# Mutating a nanobody against a MoaF-like domain

The starting design is a 120-residue nanobody set against a MoaF-like domain-containing protein from Flammeovirgaceae, touching it with all three complementarity-determining regions (CDRs). Every structure and binding effect described here is a computed prediction, not a measurement.

Target sequence: MNKKDLAGKTLVYAYDNGESYQLDFEEKLVKWTCIAGSAKGYSGTEIYDFAEVAPDILFVSWLEKSREVVSAVFNLNTMKVFCSYVYEMEKHQWEGKIISFSGR

Starting nanobody: QVQLQESGGGLVQPGGSLRLSCAASGSTSIFFAMGWYRQDPGKGRELVALITIDGSTKYAGSVKGRFTISRDNAKNTVYLEMSSLKPEDTAVYYCNAKKTHRKIDGSEFWGQGTQVTVSS

This is the structural model for those sequences.
Amino acid sequence: MNKKDLAGKTLVYAYDNGESYQLDFEEKLVKWTCIAGSAKGYSGTEIYDFAEVAPDILFVSWLEKSREVVSAVFNLNTMKVFCSYVYEMEKHQWEGKIISFSGR
Amino acid sequence: QVQLQESGGGLVQPGGSLRLSCAASGSTSIFFAMGWYRQDPGKGRELVALITIDGSTKYAGSVKGRFTISRDNAKNTVYLEMSSLKPEDTAVYYCNAKKTHRKIDGSEFWGQGTQVTVSS
């Protein structure tokens, strides 16, 4: 799987902290939307990097306009997400579950 | 230490205008979102308007078309232009700022509030 294969797909996931997100992939851009939690309804569009690091294990990363660095692993075999997030020189890590991965 | 400094509140007659300002200090990062909430005594705090770092805005239905939110990212400052003010706009207005859309402790800040009173 490459970025062309990812284009048109939508990924929905929820972190254990109660916040949930939707990612809408294009070939070069990803739109993230907060769909549950205190930031519900906020969204952004970012240039992303992608690798399928093993079968059905997706590594996605981007830099947000606020200079926040996001790195996430989506394991479609276990339906788990792991996210590393860097803001103001501090690292944060969350885990959660994948709700859906669908496209076209 | 992030601090929010509000200004521009006061007493105004119905139909009048006010401009609220809120300047953030103590952070070198541009805030993901800044906005205004208001509260009457004995009631919960309600959203008035918010603006995100990319300029997207949301307004409470009761103020849409009368209030305009804007921000200056270089100054970490948010503004609320209030026009056609009504007695029901009387409230304490609170500035709110979020460093990130992520749930991180210590990433949301509130001002002390500024009183807006619309009365003859």

CDR3 lies across the target's strands, with His101 against target Tyr21, Trp32 and Glu64, and Arg102 and Ile104 against an aromatic patch around target Tyr85. From CDR1 and CDR2, Phe32, Leu50 and Thr52 converge on target Tyr42, while Ser29 and CDR3's Lys99 meet target Glu88 in a loop.

Residues belong to the nanobody unless assigned to the target, and numbering is sequential along each chain, not by an antibody scheme. Each trial mutates the template, the best design so far, and is compared with it.

## Trial 1: leucine in place of Phe32, threonine in place of Lys98, histidine in place of Thr100

The modelled interface deteriorates sharply, and the variant cannot be placed reliably. In the template, Phe32 rests on target Trp32 and Tyr42, Thr100 hydrogen-bonds to target Glu68 and Tyr85, and Lys98 only grazes the surface. Losing the ring or the hydroxyl could be responsible, but the mutations cannot be separated.

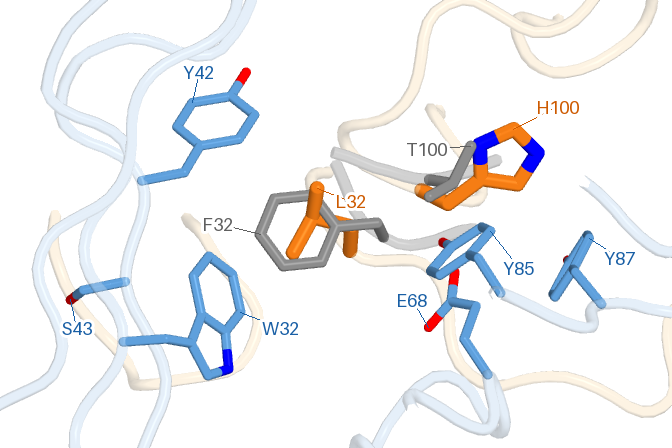
Histidine 100 and leucine 32 near target Trp32, Tyr42, Glu68 and Tyr85, with old side chains gray, new ones orange and target residues blue. Dashes in these pictures mark polar contacts in a single prediction; some don't hold up in repeat predictions, and the text doesn't count them.

## Trial 2: glutamate in place of Asp105

This mutation leaves the modelled interface essentially unchanged and is not kept. Neither acid makes a lasting target contact from this CDR3 position, so the extra methylene probably has little to affect.

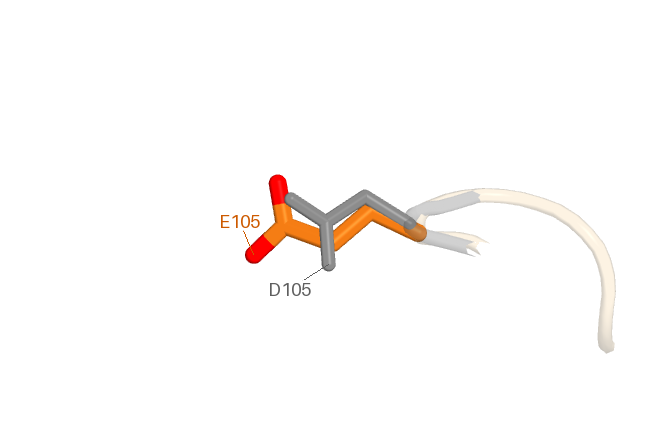
Glutamate in place of Asp105, with no target residue near enough to draw.

## Trial 3: alanine in place of Phe32, serine in place of Arg102

Together these make the modelled interface deteriorate severely, leaving no dependable binding arrangement. Both truncate side chains that cover aromatic surface: Phe32 on target Trp32 and Tyr42, and Arg102 on target Tyr85 and Trp94.

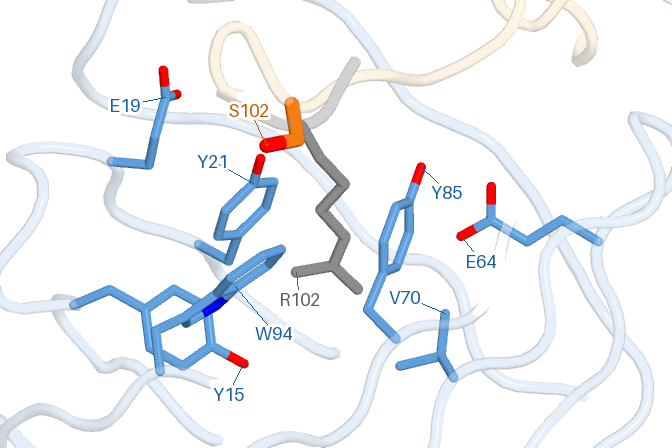
Serine in place of Arg102, near target Glu19, Tyr85 and Trp94.

## Trial 4: tryptophan in place of His101

With this mutation alone, the modelled interface deteriorates greatly and the nanobody's position becomes uncertain. His101 both packs among target Tyr21, Trp32 and Glu64 and hydrogen-bonds to that tyrosine and glutamate. The larger indole probably cannot reproduce this polar fit.

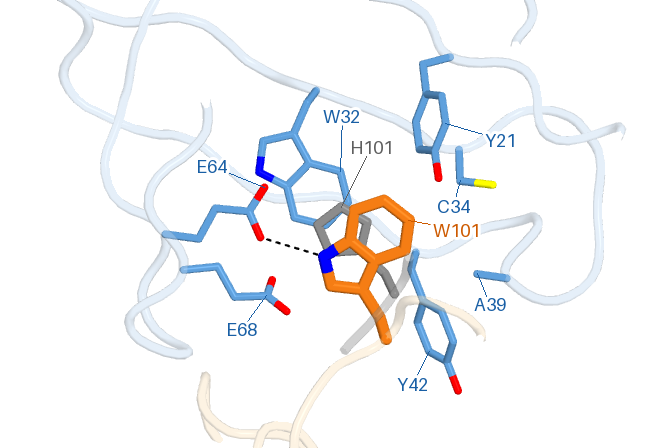
Tryptophan in place of His101, near target Tyr21, Trp32 and Glu64.

## Trial 5: phenylalanine in place of Ala33, tyrosine in place of Lys58, methionine in place of His101

A steep deterioration of the modelled interface follows, with no trustworthy placement. Ala33 only brushes target Tyr42, and Lys58 hydrogen-bonds to the backbone of target Gly41. Crowding from the new rings is possible, although the loss of His101's polar ring might suffice.

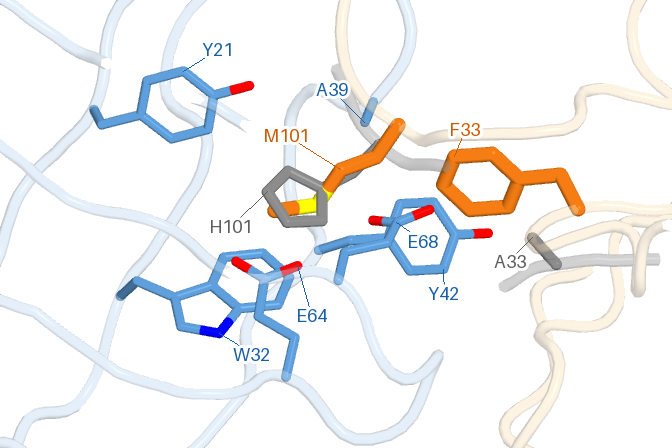
Methionine 101 and phenylalanine 33 near target Tyr21, Trp32, Tyr42 and Glu64.

## Trial 6: isoleucine in place of Ser29

The modelled interface deteriorates heavily, and no clear binding mode emerges. Ser29 hydrogen-bonds to target Glu88, which isoleucine's side chain cannot do. A branched hydrocarbon is probably a poor neighbour for this acidic surface.

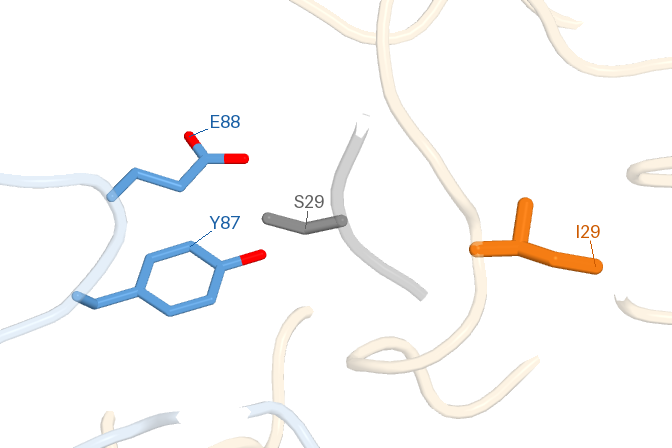
Isoleucine in place of Ser29, laid onto the template's pose beside target Tyr87 and Glu88.

## Trial 7: methionine in place of Lys103

Here the modelled interface improves, and the variant becomes the template. Methionine gives up lysine's hydrogen bond to the backbone of target Asn17 but retains the packing and backbone hydrogen bond with target Glu19. Next door, Arg102 gains packing on target Tyr15 and Glu19 and a salt bridge to the latter. Removing an adjacent positive charge may free the arginine to pair with that acid.

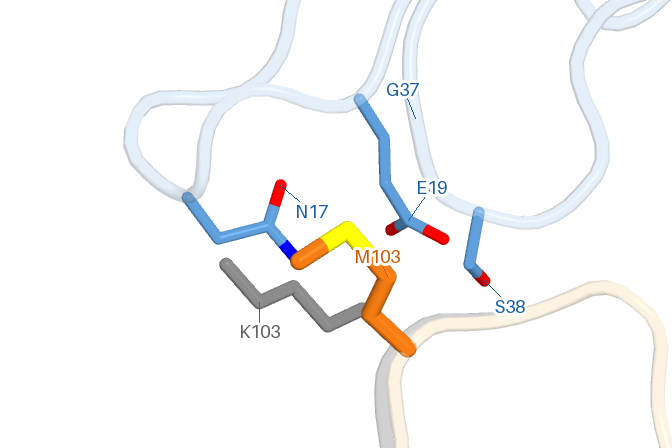
Methionine in place of Lys103, near target Asn17, Glu19, Gly37 and Ser38.

## Trial 8: isoleucine in place of Arg102

The modelled interface deteriorates, so arginine stays. Isoleucine still packs on target Tyr85 and Trp94 and adds target Glu68, but loses target Tyr15, Tyr21 and Glu19, salt bridge included. Met103's backbone bond to target Glu19 also disappears, and gains elsewhere, including packing on target Tyr42, do not compensate. The site appears to need reach and charge as well as hydrocarbon.

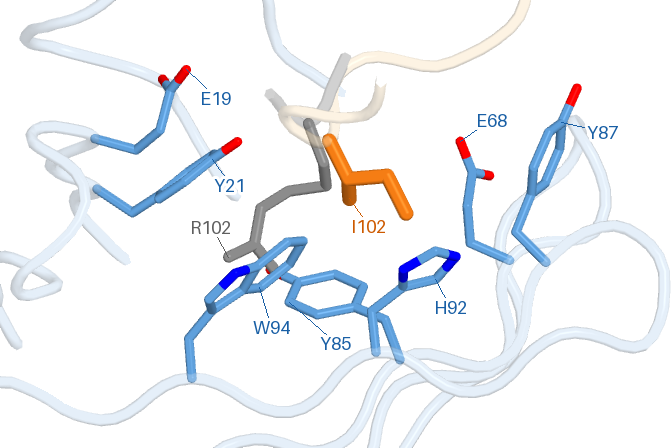
Isoleucine in place of Arg102, near target Glu19, Glu68, Tyr85 and Trp94.

## Trial 9: tyrosine in place of Phe32, valine in place of Leu50, glutamate in place of Lys98

These mutations cause the modelled interface to deteriorate drastically, with no credible arrangement. Two alter side chains resting on target Tyr42, and the third reverses a charge that skims target Ser38. The template's contacts do not reveal which matters.

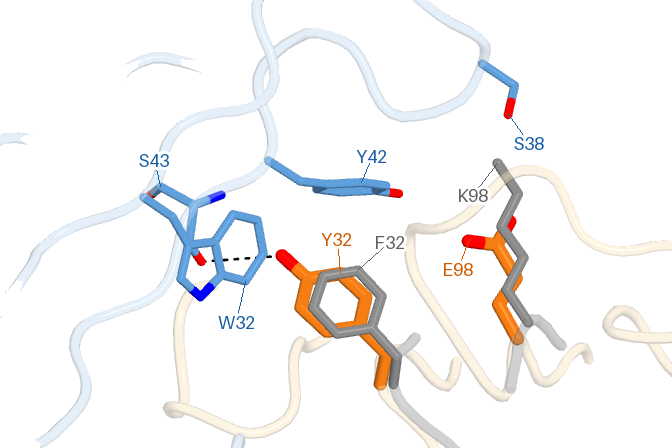
Tyrosine 32 and glutamate 98 near target Trp32, Ser38, Tyr42 and Ser43.

## Trial 10: glutamate in place of Asp54, proline in place of His101, leucine in place of Met103

The modelled interface deteriorates, and the variant's placement is unreliable. Asp54 against target Lys65 and Met103 against target Glu19 receive conservative replacements. Proline is the likelier cause, since it lacks both histidine's ring and a backbone NH, but it is not tested alone.

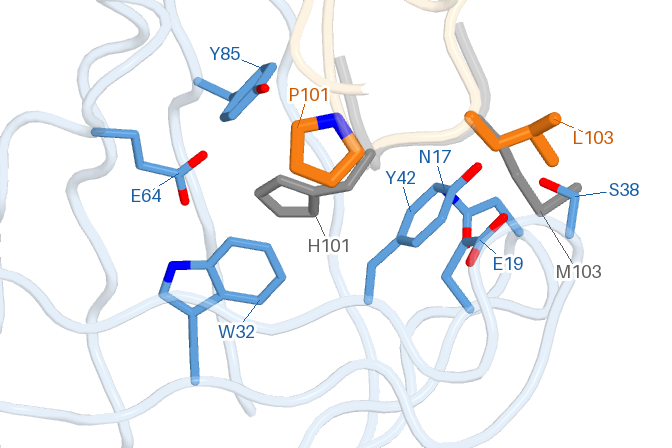
Proline 101 and leucine 103 near target Glu19, Trp32 and Glu64.

## Trial 11: serine in place of Phe32, valine in place of Leu50, arginine in place of Lys99

For this combination the modelled interface deteriorates steeply, leaving the position unresolved. Arginine could in principle preserve Lys99's salt bridge to target Glu88, whereas serine and valine both offer less surface to target Tyr42, a plausible cost.

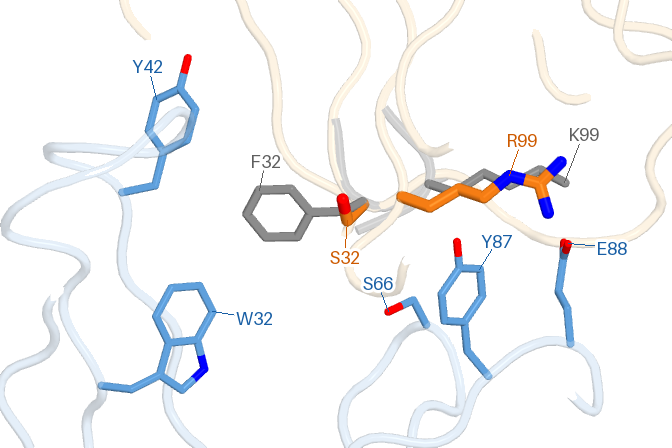
Arginine 99 and serine 32, laid onto the template's pose near target Trp32, Tyr42, Tyr87 and Glu88.

## Trial 12: asparagine in place of Ser27, lysine in place of Arg102, serine in place of Ile104

The result is a severe deterioration of the modelled interface, without a convincing complex. Ser27 is marginal, but Ile104 covers target Tyr85, Tyr87, His92 and Trp94, which serine could hardly match. Lysine keeps Arg102's charge while lacking its flat guanidinium, so either CDR3 mutation may contribute.

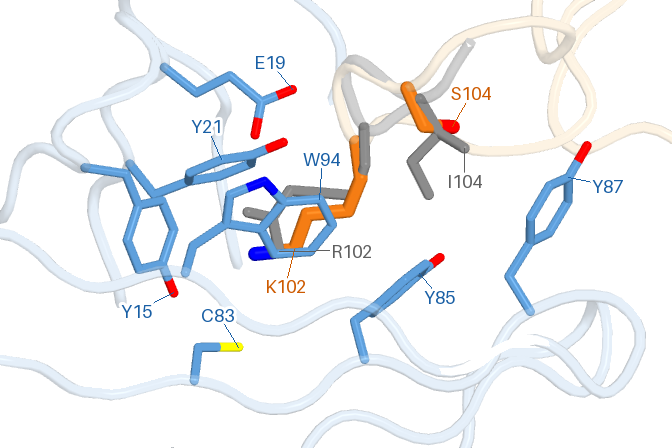
Lysine 102 and serine 104 near target Glu19, Tyr85, Tyr87 and Trp94.

## Trial 13: methionine in place of His101

On its own, this mutation makes the modelled interface deteriorate sharply, and no reliable arrangement remains. Methionine is flexible but cannot replace histidine's side-chain hydrogen bonds to target Tyr21 and Glu64. As with tryptophan, hydrophobic bulk seems insufficient, and this mutation could account for trial 5.

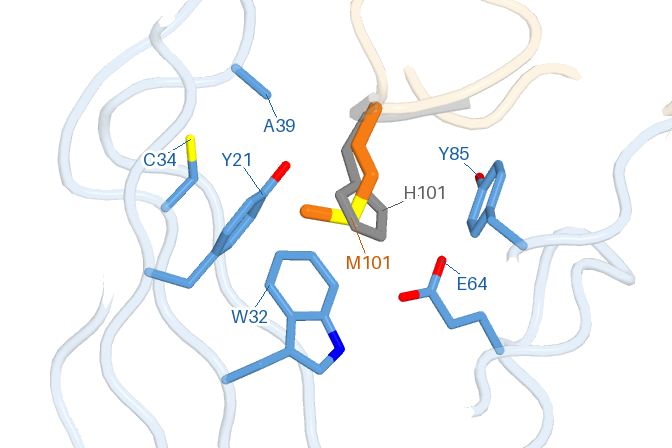
Methionine in place of His101, near target Tyr21, Trp32 and Glu64.

## Trial 14: serine in place of Leu50, alanine in place of Lys99

With this pair the modelled interface improves, and both mutations join Met103 in the template. Ser50 hydrogen-bonds to target Tyr42, where leucine only packed. Ala99 still touches target Tyr87 but surrenders the salt bridge to target Glu88. Meanwhile, CDR1's Thr28 gains hydrogen bonds to target Arg67 and Glu88, and Ser29 to target Glu68. The shorter side chains may let CDR1 settle, though neither can be credited alone.

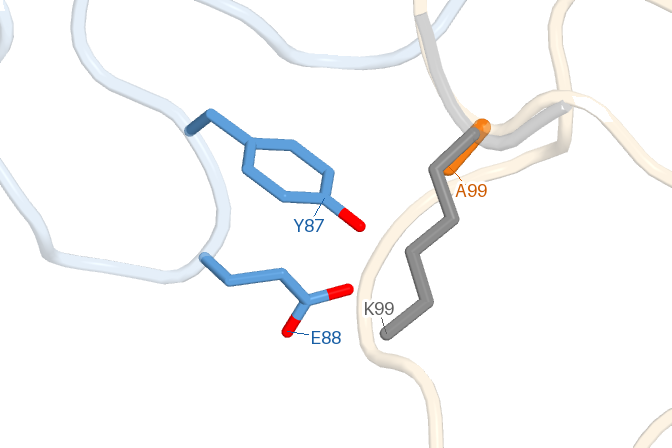
Alanine in place of Lys99, beside target Tyr87 and Glu88.

## Trial 15: tyrosine in place of Ile30, tryptophan in place of Phe32, leucine in place of Arg102

The modelled interface deteriorates greatly. Tyr30 adds a hydrogen bond to target Arg67, and the new tryptophan extends its packing to target Ala39. Leu102, however, loses target Tyr15 and the Glu19 salt bridge, while Ser29 parts from target Glu68 and Ile104 from target Tyr87. Trial 8 makes the missing arginine a likely contributor.

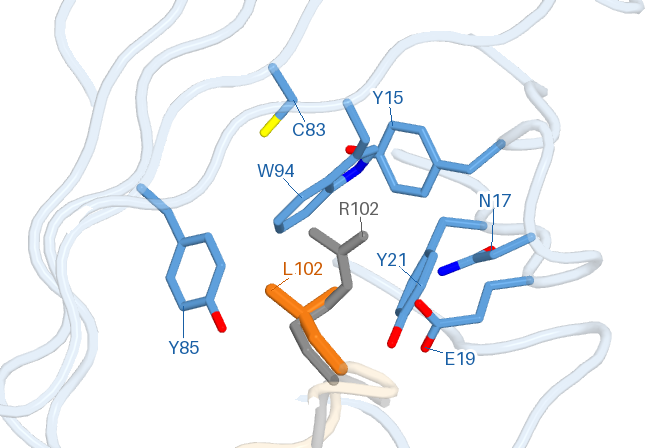
Leucine in place of Arg102, near target Tyr15, Glu19, Tyr85 and Trp94.

## Trial 16: asparagine in place of Thr52, glutamate in place of Lys58, proline in place of His101

Under these mutations the modelled interface deteriorates heavily, and the binding mode is uncertain. Thr52 and Lys58 both lie against target Tyr42 in the template, so that patch may suffer alongside the loss of His101's hydrogen bonds.

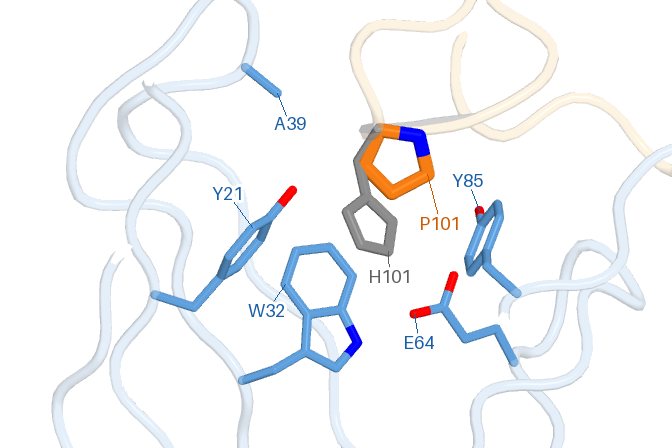
Proline in place of His101, near target Tyr21, Trp32 and Glu64.

## Trial 17: lysine in place of Ser29, tryptophan in place of Phe32, tyrosine in place of Lys58

The modelled interface improves, and all three mutations are kept. Lys29 trades serine's hydrogen bonds to target Glu68 and Glu88 for a salt bridge to the former and a hydrogen bond to the backbone of target Ser66. The nanobody's Trp32 covers target Trp32, Tyr42 and now Ala39. Tyr58 keeps the packing on target Tyr42 and adds a hydrogen bond to the backbone of target Ser43.

Met103 also gains target Ser38, while Ser27 and Thr28 lose their hydrogen bonds to the target. Both new aromatics appeared earlier in rejected variants that lacked His101 or Arg102, showing that a poor combination need not condemn each member.

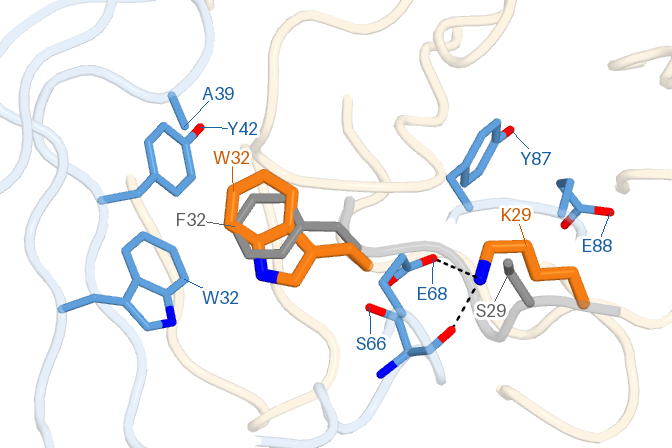
Lysine 29 and tryptophan 32 near target Trp32, Ala39, Tyr42, Ser66 and Glu68.

## The resulting design

The best design is that of trial 17, carrying Lys29, Trp32, Ser50, Tyr58, Ala99 and Met103. Its modelled interface is greatly improved over the start, although confidence in it is only moderate.

Final nanobody: QVQLQESGGGLVQPGGSLRLSCAASGSTKIFWAMGWYRQDPGKGRELVASITIDGSTYYAGSVKGRFTISRDNAKNTVYLEMSSLKPEDTAVYYCNAKATHRMIDGSEFWGQGTQVTVSS

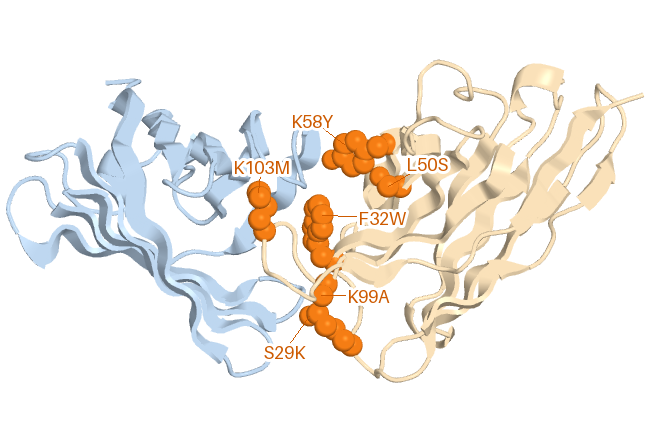
The final complex, with the target pale blue, the nanobody pale orange and the mutated side chains as orange spheres.

## What the target asks of a binder

The predictions favor a CDR3 with histidine at 101, bonded to target Tyr21 and Glu64, and arginine at 102, lying across the aromatic patch and paired with target Glu19. Methionine is preferred to lysine at 103. Thr100 and Ile104 complete the contact around target Tyr85, though neither is tested alone.

Around target Tyr42, the favored combination is a large aromatic at 32, serine at 50 and tyrosine at 58, accompanied by alanine at 99. Position 29 appears to need a polar or positive side chain for the nearby glutamates. The predictions argue against replacing His101 or Arg102 and against a nonpolar residue at 29, and, less directly, against shrinking positions 32 and 104.